How does a binder grip a surface that mixes acidic and greasy side chains? Carboxylates give up their water reluctantly unless they gain hydrogen bonds or positive charges in return, while hydrophobic groups favor close nonpolar cover. A largely helical site on ribonuclease Z from Lutibacter sp. makes both demands of a nanobody. Every structure and outcome here is a computer prediction, with no experiment behind it.

The target sequence is: MKITKTDNYLLIKPNGGSITEFVEKLIKEEKLIKENNLILDISEKFNTDFLNLNVFLPLNKQHKQNGTSFVIIFNNAFEEDLLDELDIVPTLTEAIDIIEMDNISRDLGF

The starting nanobody, numbered sequentially along its chain, is: QVQLVETGGGLVQPGGSLRLSCTASGFTLSGYMVTWYRQAPGKQRELVAVIFSGGRRKNYTDSVRGRFTISRDNTKNMVYLQMNSLKPEDTAVYYCNVPREGSWGQGTQVTVSS

Structure prediction before any mutation:
Amino acid sequence: MKITKTDNYLLIKPNGGSITEFVEKLIKEEKLIKENNLILDISEKFNTDFLNLNVFLPLNKQHKQNGTSFVIIFNNAFEEDLLDELDIVPTLTEAIDIIEMDNISRDLGF
Amino acid sequence: QVQLVETGGGLVQPGGSLRLSCTASGFTLSGYMVTWYRQAPGKQRELVAVIFSGGRRKNYTDSVRGRFTISRDNTKNMVYLQMNSLKPEDTAVYYCNVPREGSWGQGTQVTVSS
Repeated sequence: MKITKTDNYLLIKPNGGSITEFVEKLIKEEKLIKENNLILDISEKFNTDFLNLNVFLPLNKQHKQNGTSFVIIFNNAFEEDLLDELDIVPTLTEAIDIIEMDNISRDLGF
Repeated sequence: QVQLVETGGGLVQPGGSLRLSCTASGFTLSGYMVTWYRQAPGKQRELVAVIFSGGRRKNYTDSVRGRFTISRDNTKNMVYLQMNSLKPEDTAVYYCNVPREGSWGQGTQVTVSS
């Protein structure tokens, strides 16, 4: 997987294998990943209608408990409503918006 | 040089309406999340409304939900805050902000008084 570090988030892209293998690699990098806002861009590698995004729910819960953002870029996230617990957006710009909104909420004490 | 300018404030009676406008110069708003904040005298600045860069997602603080509507017109490079059913507690200076740019305007005064 390819990891791009910014001041505000890690951008992570899969570079091969299944979605399950991608989640396993994320879990192995737990110490690096848990302390950062994450944007997972899965649109290039897993662009199918039958992709099971439920595999991300445990990692999402860990990030919410840690006070960090966990956002997924997925091409078919237009009209949303895939999973209520996950922040799924179609573009990087919208993923950055989610992080900015989470930061504003944290600054206000929410 | 980036500038944000708020307009549309004024004096209005309780139950009245105002429409605030936020205009940007030096860049286009279409790719940015835009926020409205307000600050009453002696109080801390509070978030009022947010519109995301895609224009589809919006959020409001609870005290204005159902009364205020944030919107954008990318052809005019503007963001609006429509304020209906105004109450005396809405009295404040209103600011628009683009968090990614970090700039603030001078604000526009809204006064709701009988």

Initially, binder residues M33, V50 and F52 gather around target M101, while binder S53 and R100 engage target D97. Mutations are always in the binder, and each mutant is made from and compared with the working design, the best so far.

What happens when R100A shortens an arginine in CDR3?

Result: Predicted binding is reduced. R100 forms a salt bridge with target D97, and the alanine mutant has no reliable placement on the target. A methyl group offers neither reach nor charge, so the lost ion pair is the likely cause.

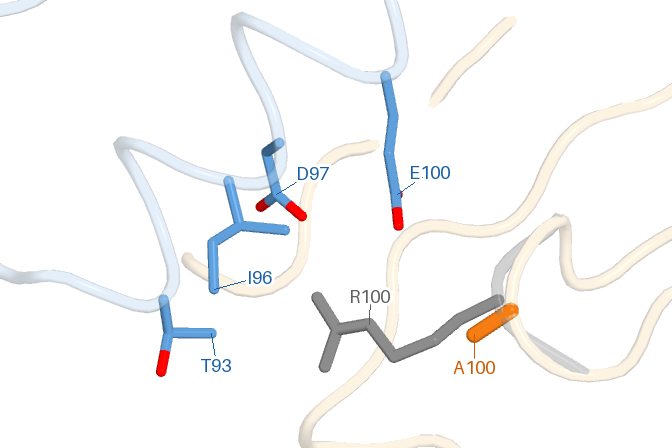
R100A on the earlier pose near target D97 and E100, with the old side chain gray, the new one orange and target residues blue. In every panel, a dashed line is a polar contact in that particular model; a bond that most other predictions lack is treated as absent in the text.

How does V50I, one extra carbon in CDR2, fare?

Result: The modelled interface deteriorates. V50 rests against target M101, but with isoleucine the binding position becomes uncertain. Both side chains are hydrophobic, which suggests that space here is tight.

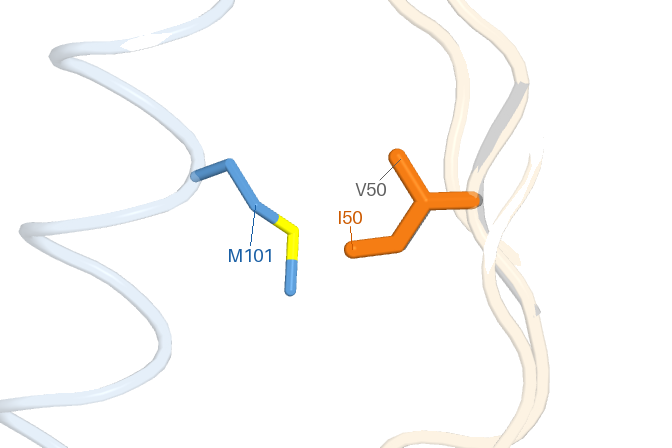
V50I overlaid on the earlier pose beside target M101.

What does S53A+G54S do to the CDR2 loop?

Result: Predicted affinity falls. S53 hydrogen-bonds to target D97 through both side chain and backbone, while G54 only grazes it. The mutant has no dependable pose. Alanine lacks the hydroxyl and serine restricts the backbone more than glycine, so either could be responsible.

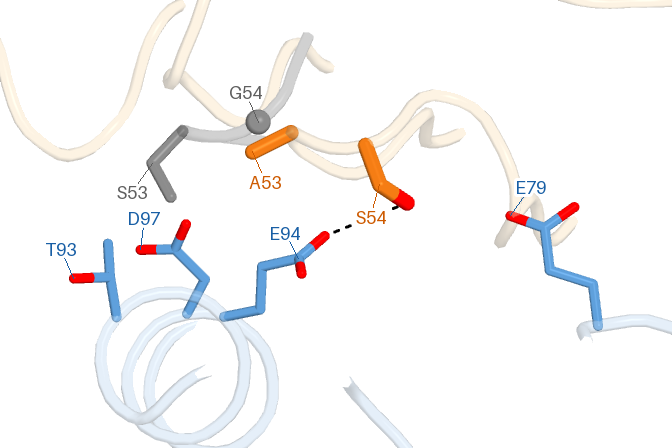
S53A+G54S with target T93, E94 and D97.

And S53N+R57L, both in CDR2?

Result: Predicted binding is reduced. The S53 bonds to target D97 and the R57 bond to the backbone of target I88 give way to an uncertain pose. Asparagine can donate hydrogen bonds, though with different geometry from serine, and a leucine side chain donates none.

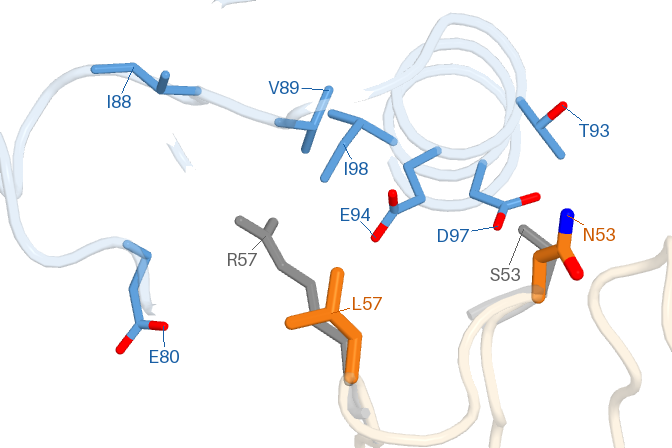
S53N+R57L on the earlier pose near target I88 and D97.

What follows from S53L+R56K?

Result: The modelled interface deteriorates, and no convincing pose emerges. R56 only brushes the target around F78, P90 and E94, and lysine keeps its charge. Placing greasy leucine beside target D97 seems the likelier problem, although the pair is not separated.

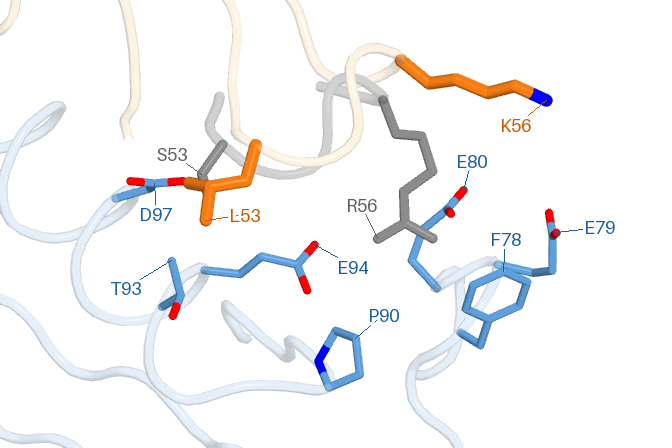
S53L+R56K overlaid on the earlier pose near target F78, P90, E94 and D97.

What about R56S alone?

Result: Predicted binding is essentially unchanged. The arginine's glancing contacts, including those with target E79, E80 and E94, disappear, and serine makes no lasting ones. Being near acids apparently earns little without a firm interaction. The working design keeps R56.

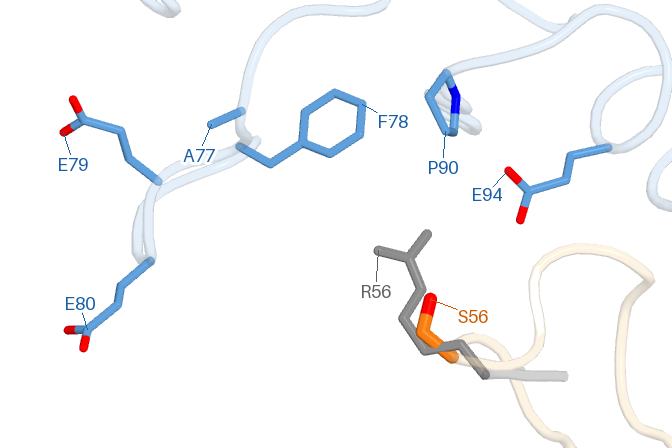
R56S with target F78, E79, E80, P90 and E94.

How does N59W play out in CDR2?

Result: Predicted affinity rises sharply. N59 scarcely reaches target M101, whereas tryptophan packs against both M101 and F110. Its broad indole ring probably covers hydrophobic surface that the small amide leaves exposed. This mutant becomes the working design.

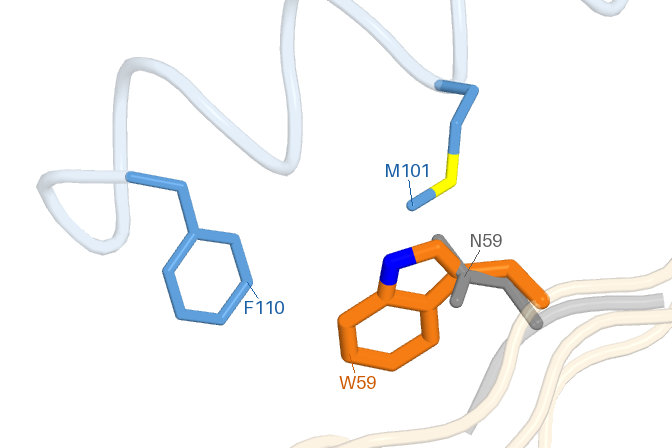
N59W beside target M101 and F110.

Where does G31V+W59D take the design?

Result: The modelled interface deteriorates badly. Position 31 in CDR1 skims target T93 as either glycine or valine. D59 keeps no stable contact, surrendering the packing on target M101 and F110, which plausibly explains the loss. Binder R100 gains contact with target I96, evidently too little to compensate.

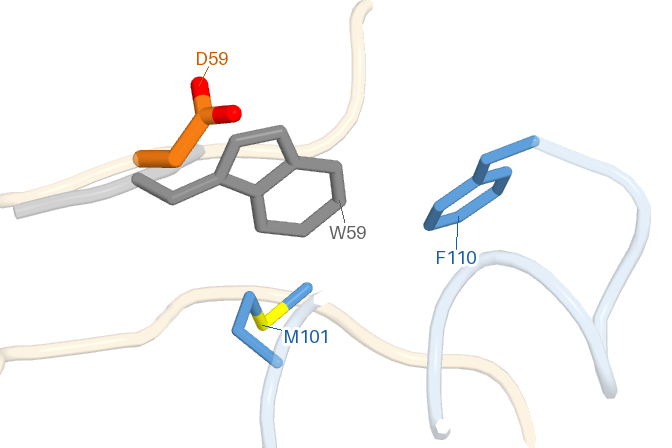
W59D beside target M101 and F110.

What is the effect of F52L+W59Y?

Result: Predicted binding is reduced. L52 still meets target D97 and I98 but loses the phenylalanine's contact with M101. Y59 retains target M101 but no longer reaches F110. Each smaller side chain gives up some hydrophobic cover, and both may contribute.

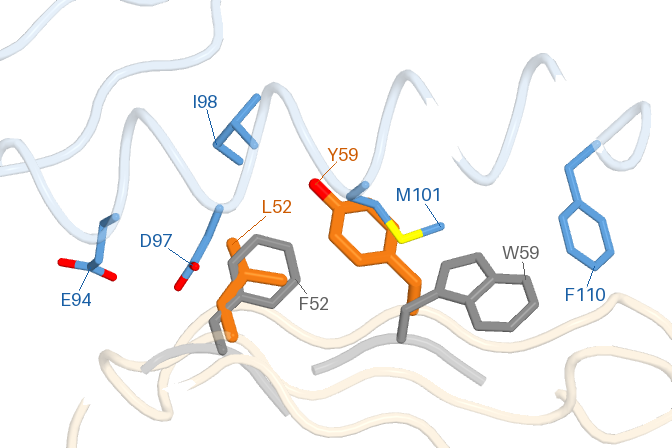
F52L+W59Y with target D97, I98, M101 and F110.

What does S53N+R57Y bring?

Result: Predicted affinity falls steeply. In the working design, R57 bonds to the backbone of target I88 and also lies against I98, while S53 holds D97. The mutant cannot be placed reliably. Tyrosine may struggle to copy the arginine's flexible reach, but its effect is entangled with that of asparagine.

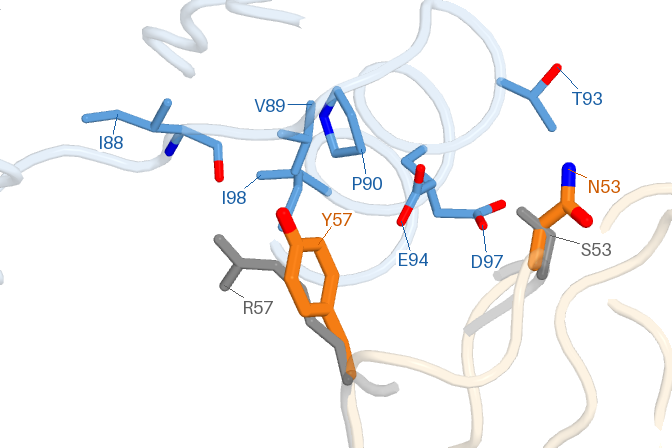
S53N+R57Y on the earlier pose near target I88, D97 and I98.

How does the target receive F52K+R56Y?

Result: Predicted binding is greatly reduced, with no settled pose. F52 packs against target D97, I98 and M101, while R56 only grazes P90 and E94. Lysine may pay dearly for burying its charge beside hydrophobic residues, though the bulky tyrosine could also interfere.

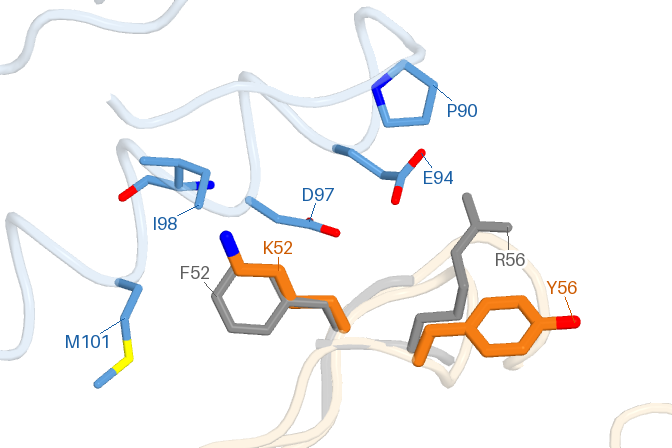
F52K+R56Y overlaid on the earlier pose near target P90, E94, I98 and M101.

What comes of S53I+P99S, spanning CDR2 and CDR3?

Result: The modelled interface deteriorates severely, and the binding position is unresolved. Isoleucine cannot replace the serine hydroxyl at target D97. P99 normally sits against target I104, and serine there offers less nonpolar surface and may loosen CDR3.

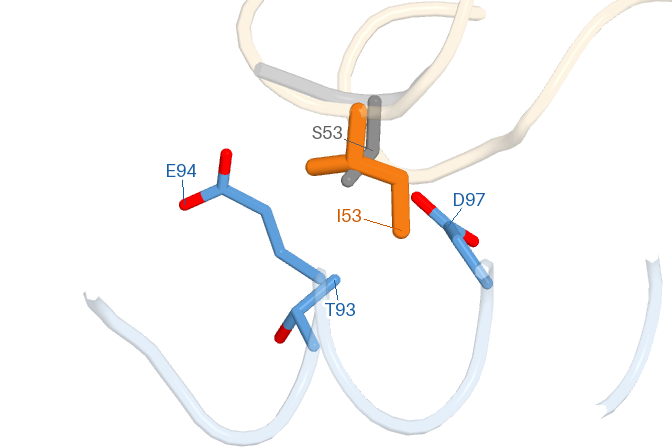
S53I on the earlier pose with target T93, E94 and D97.

And the neighboring mutations F52R+S53L?

Result: Predicted affinity drops a long way, again without a trustworthy pose. The mutant exchanges the ring against target I98 and M101 for a charge, and the hydroxyl at target D97 for a hydrocarbon. Both look like chemical mismatches. Every S53 replacement has fared poorly, but always with a second mutation.

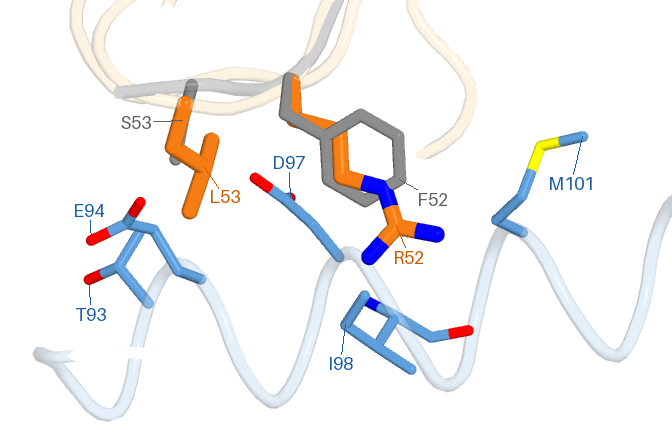
F52R+S53L overlaid on the earlier pose near target D97, I98 and M101.

What happens with M33Y+P99H, in CDR1 and CDR3?

Result: Predicted binding is strongly reduced. M33 lies across target D97, E100 and M101, and P99 meets I104. With two larger rings in their place, no credible pose is found. Crowding or a changed CDR3 shape is possible, but the contacts cannot say which mutation matters.

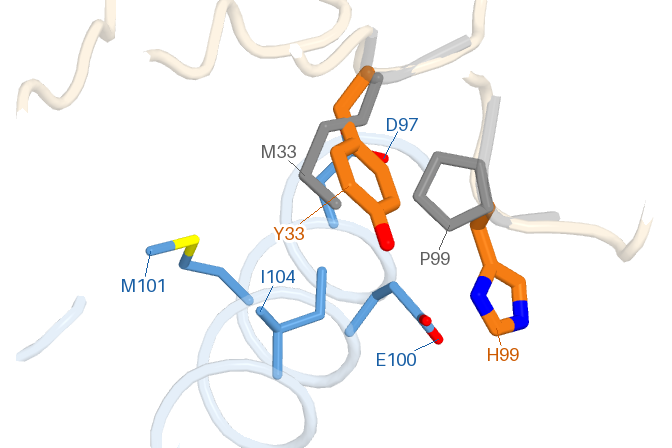
M33Y+P99H on the earlier pose with target D97, E100, M101 and I104.

How does M33Y+F52T compare?

Result: The modelled interface improves. The pose shifts, and Y33 gives up target M101 but keeps D97 and E100, now hydrogen-bonding to E100. T52 loses the phenylalanine's contact with target I98, retains D97 and M101, and adds packing and a hydrogen bond at E94.

Two hydroxyls now serve two acids, and shrinking position 52 may leave room for the shift. Neither mutation can take sole credit, but tyrosine at 33 is clearly workable in this setting. Both enter the working design.

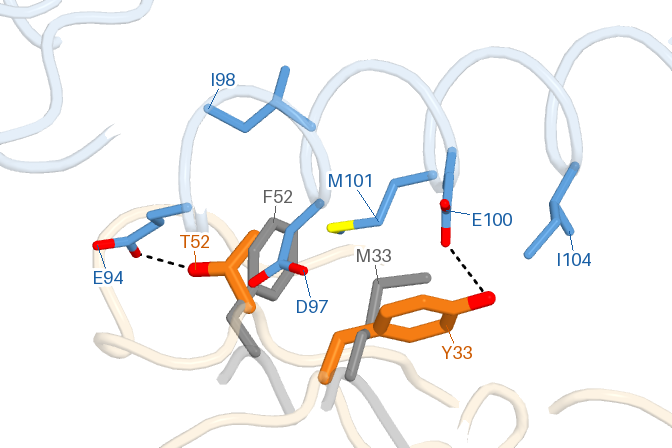
M33Y+F52T with target E94, D97, I98, E100 and M101.

What does G31V+T52S do from here?

Result: Predicted affinity rises. V31, like glycine, only skims target T93. S52 keeps the hydrogen bond and packing at target E94 while releasing D97 and M101, and binder W59 gains a hydrogen bond to target S105. Losing a methyl may let the interface settle, but the contacts do not clearly explain the gain or apportion it. Both mutations are kept.

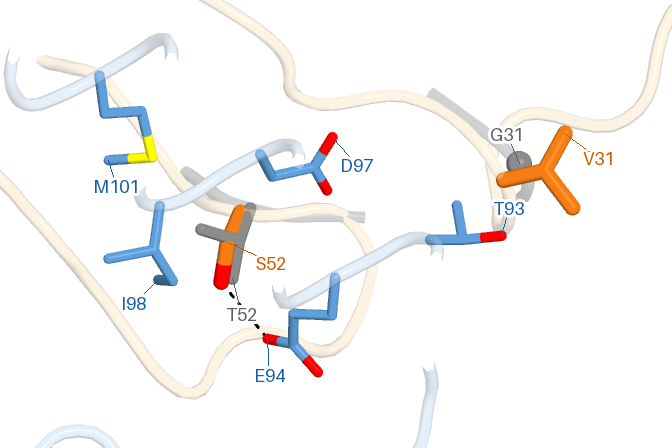
G31V+T52S with target T93, E94, D97, I98 and M101.

This last working design is the best overall, carrying G31V+M33Y+F52S+N59W. Its interface is modelled with confidence, and its predicted binding is far better than at the start.

The final sequence is: QVQLVETGGGLVQPGGSLRLSCTASGFTLSVYYVTWYRQAPGKQRELVAVISSGGRRKWYTDSVRGRFTISRDNTKNMVYLQMNSLKPEDTAVYYCNVPREGSWGQGTQVTVSS

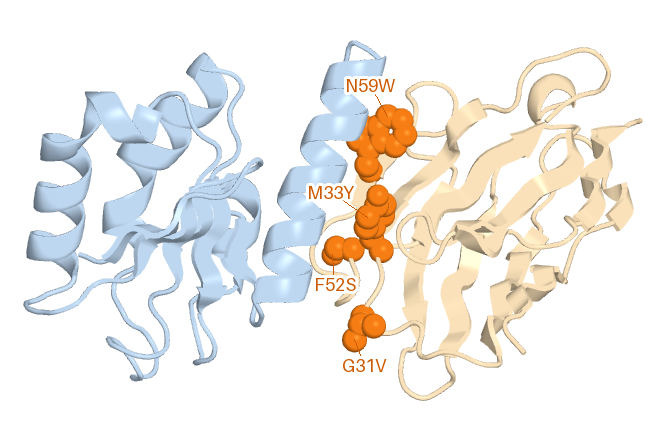
The final complex, with the target pale blue, the binder pale orange and side chains that differ from the start as orange spheres.

What, then, does this target want? At its acids, the predictions favor well-placed hydrogen-bond donors and positive charges. Binder S53 holds target D97, Y33 bonds to E100, and R100 forms salt bridges with both. Target E94 accepts bonds from binder S52 and the backbone of G54, G55 and R56. In the final pose, binder R56 also bonds to the backbone of target I88, while R57 pairs with target D87 and D102 and covers I98 and M101, despite the like charge of target K64 nearby.

On the hydrophobic side, the predictions favor a compact valine at binder position 50 against target M101, leucine at 47 against L108, and a large aromatic at 59. Tryptophan there gives the clearest single gain and ends up covering target L108 and F110.

They disfavor shortening R100 to alanine and enlarging V50 to isoleucine. On the weaker evidence of paired mutations, they also argue against replacing S53, R57 or P99, putting a positive charge at 52, or putting an acid at 59.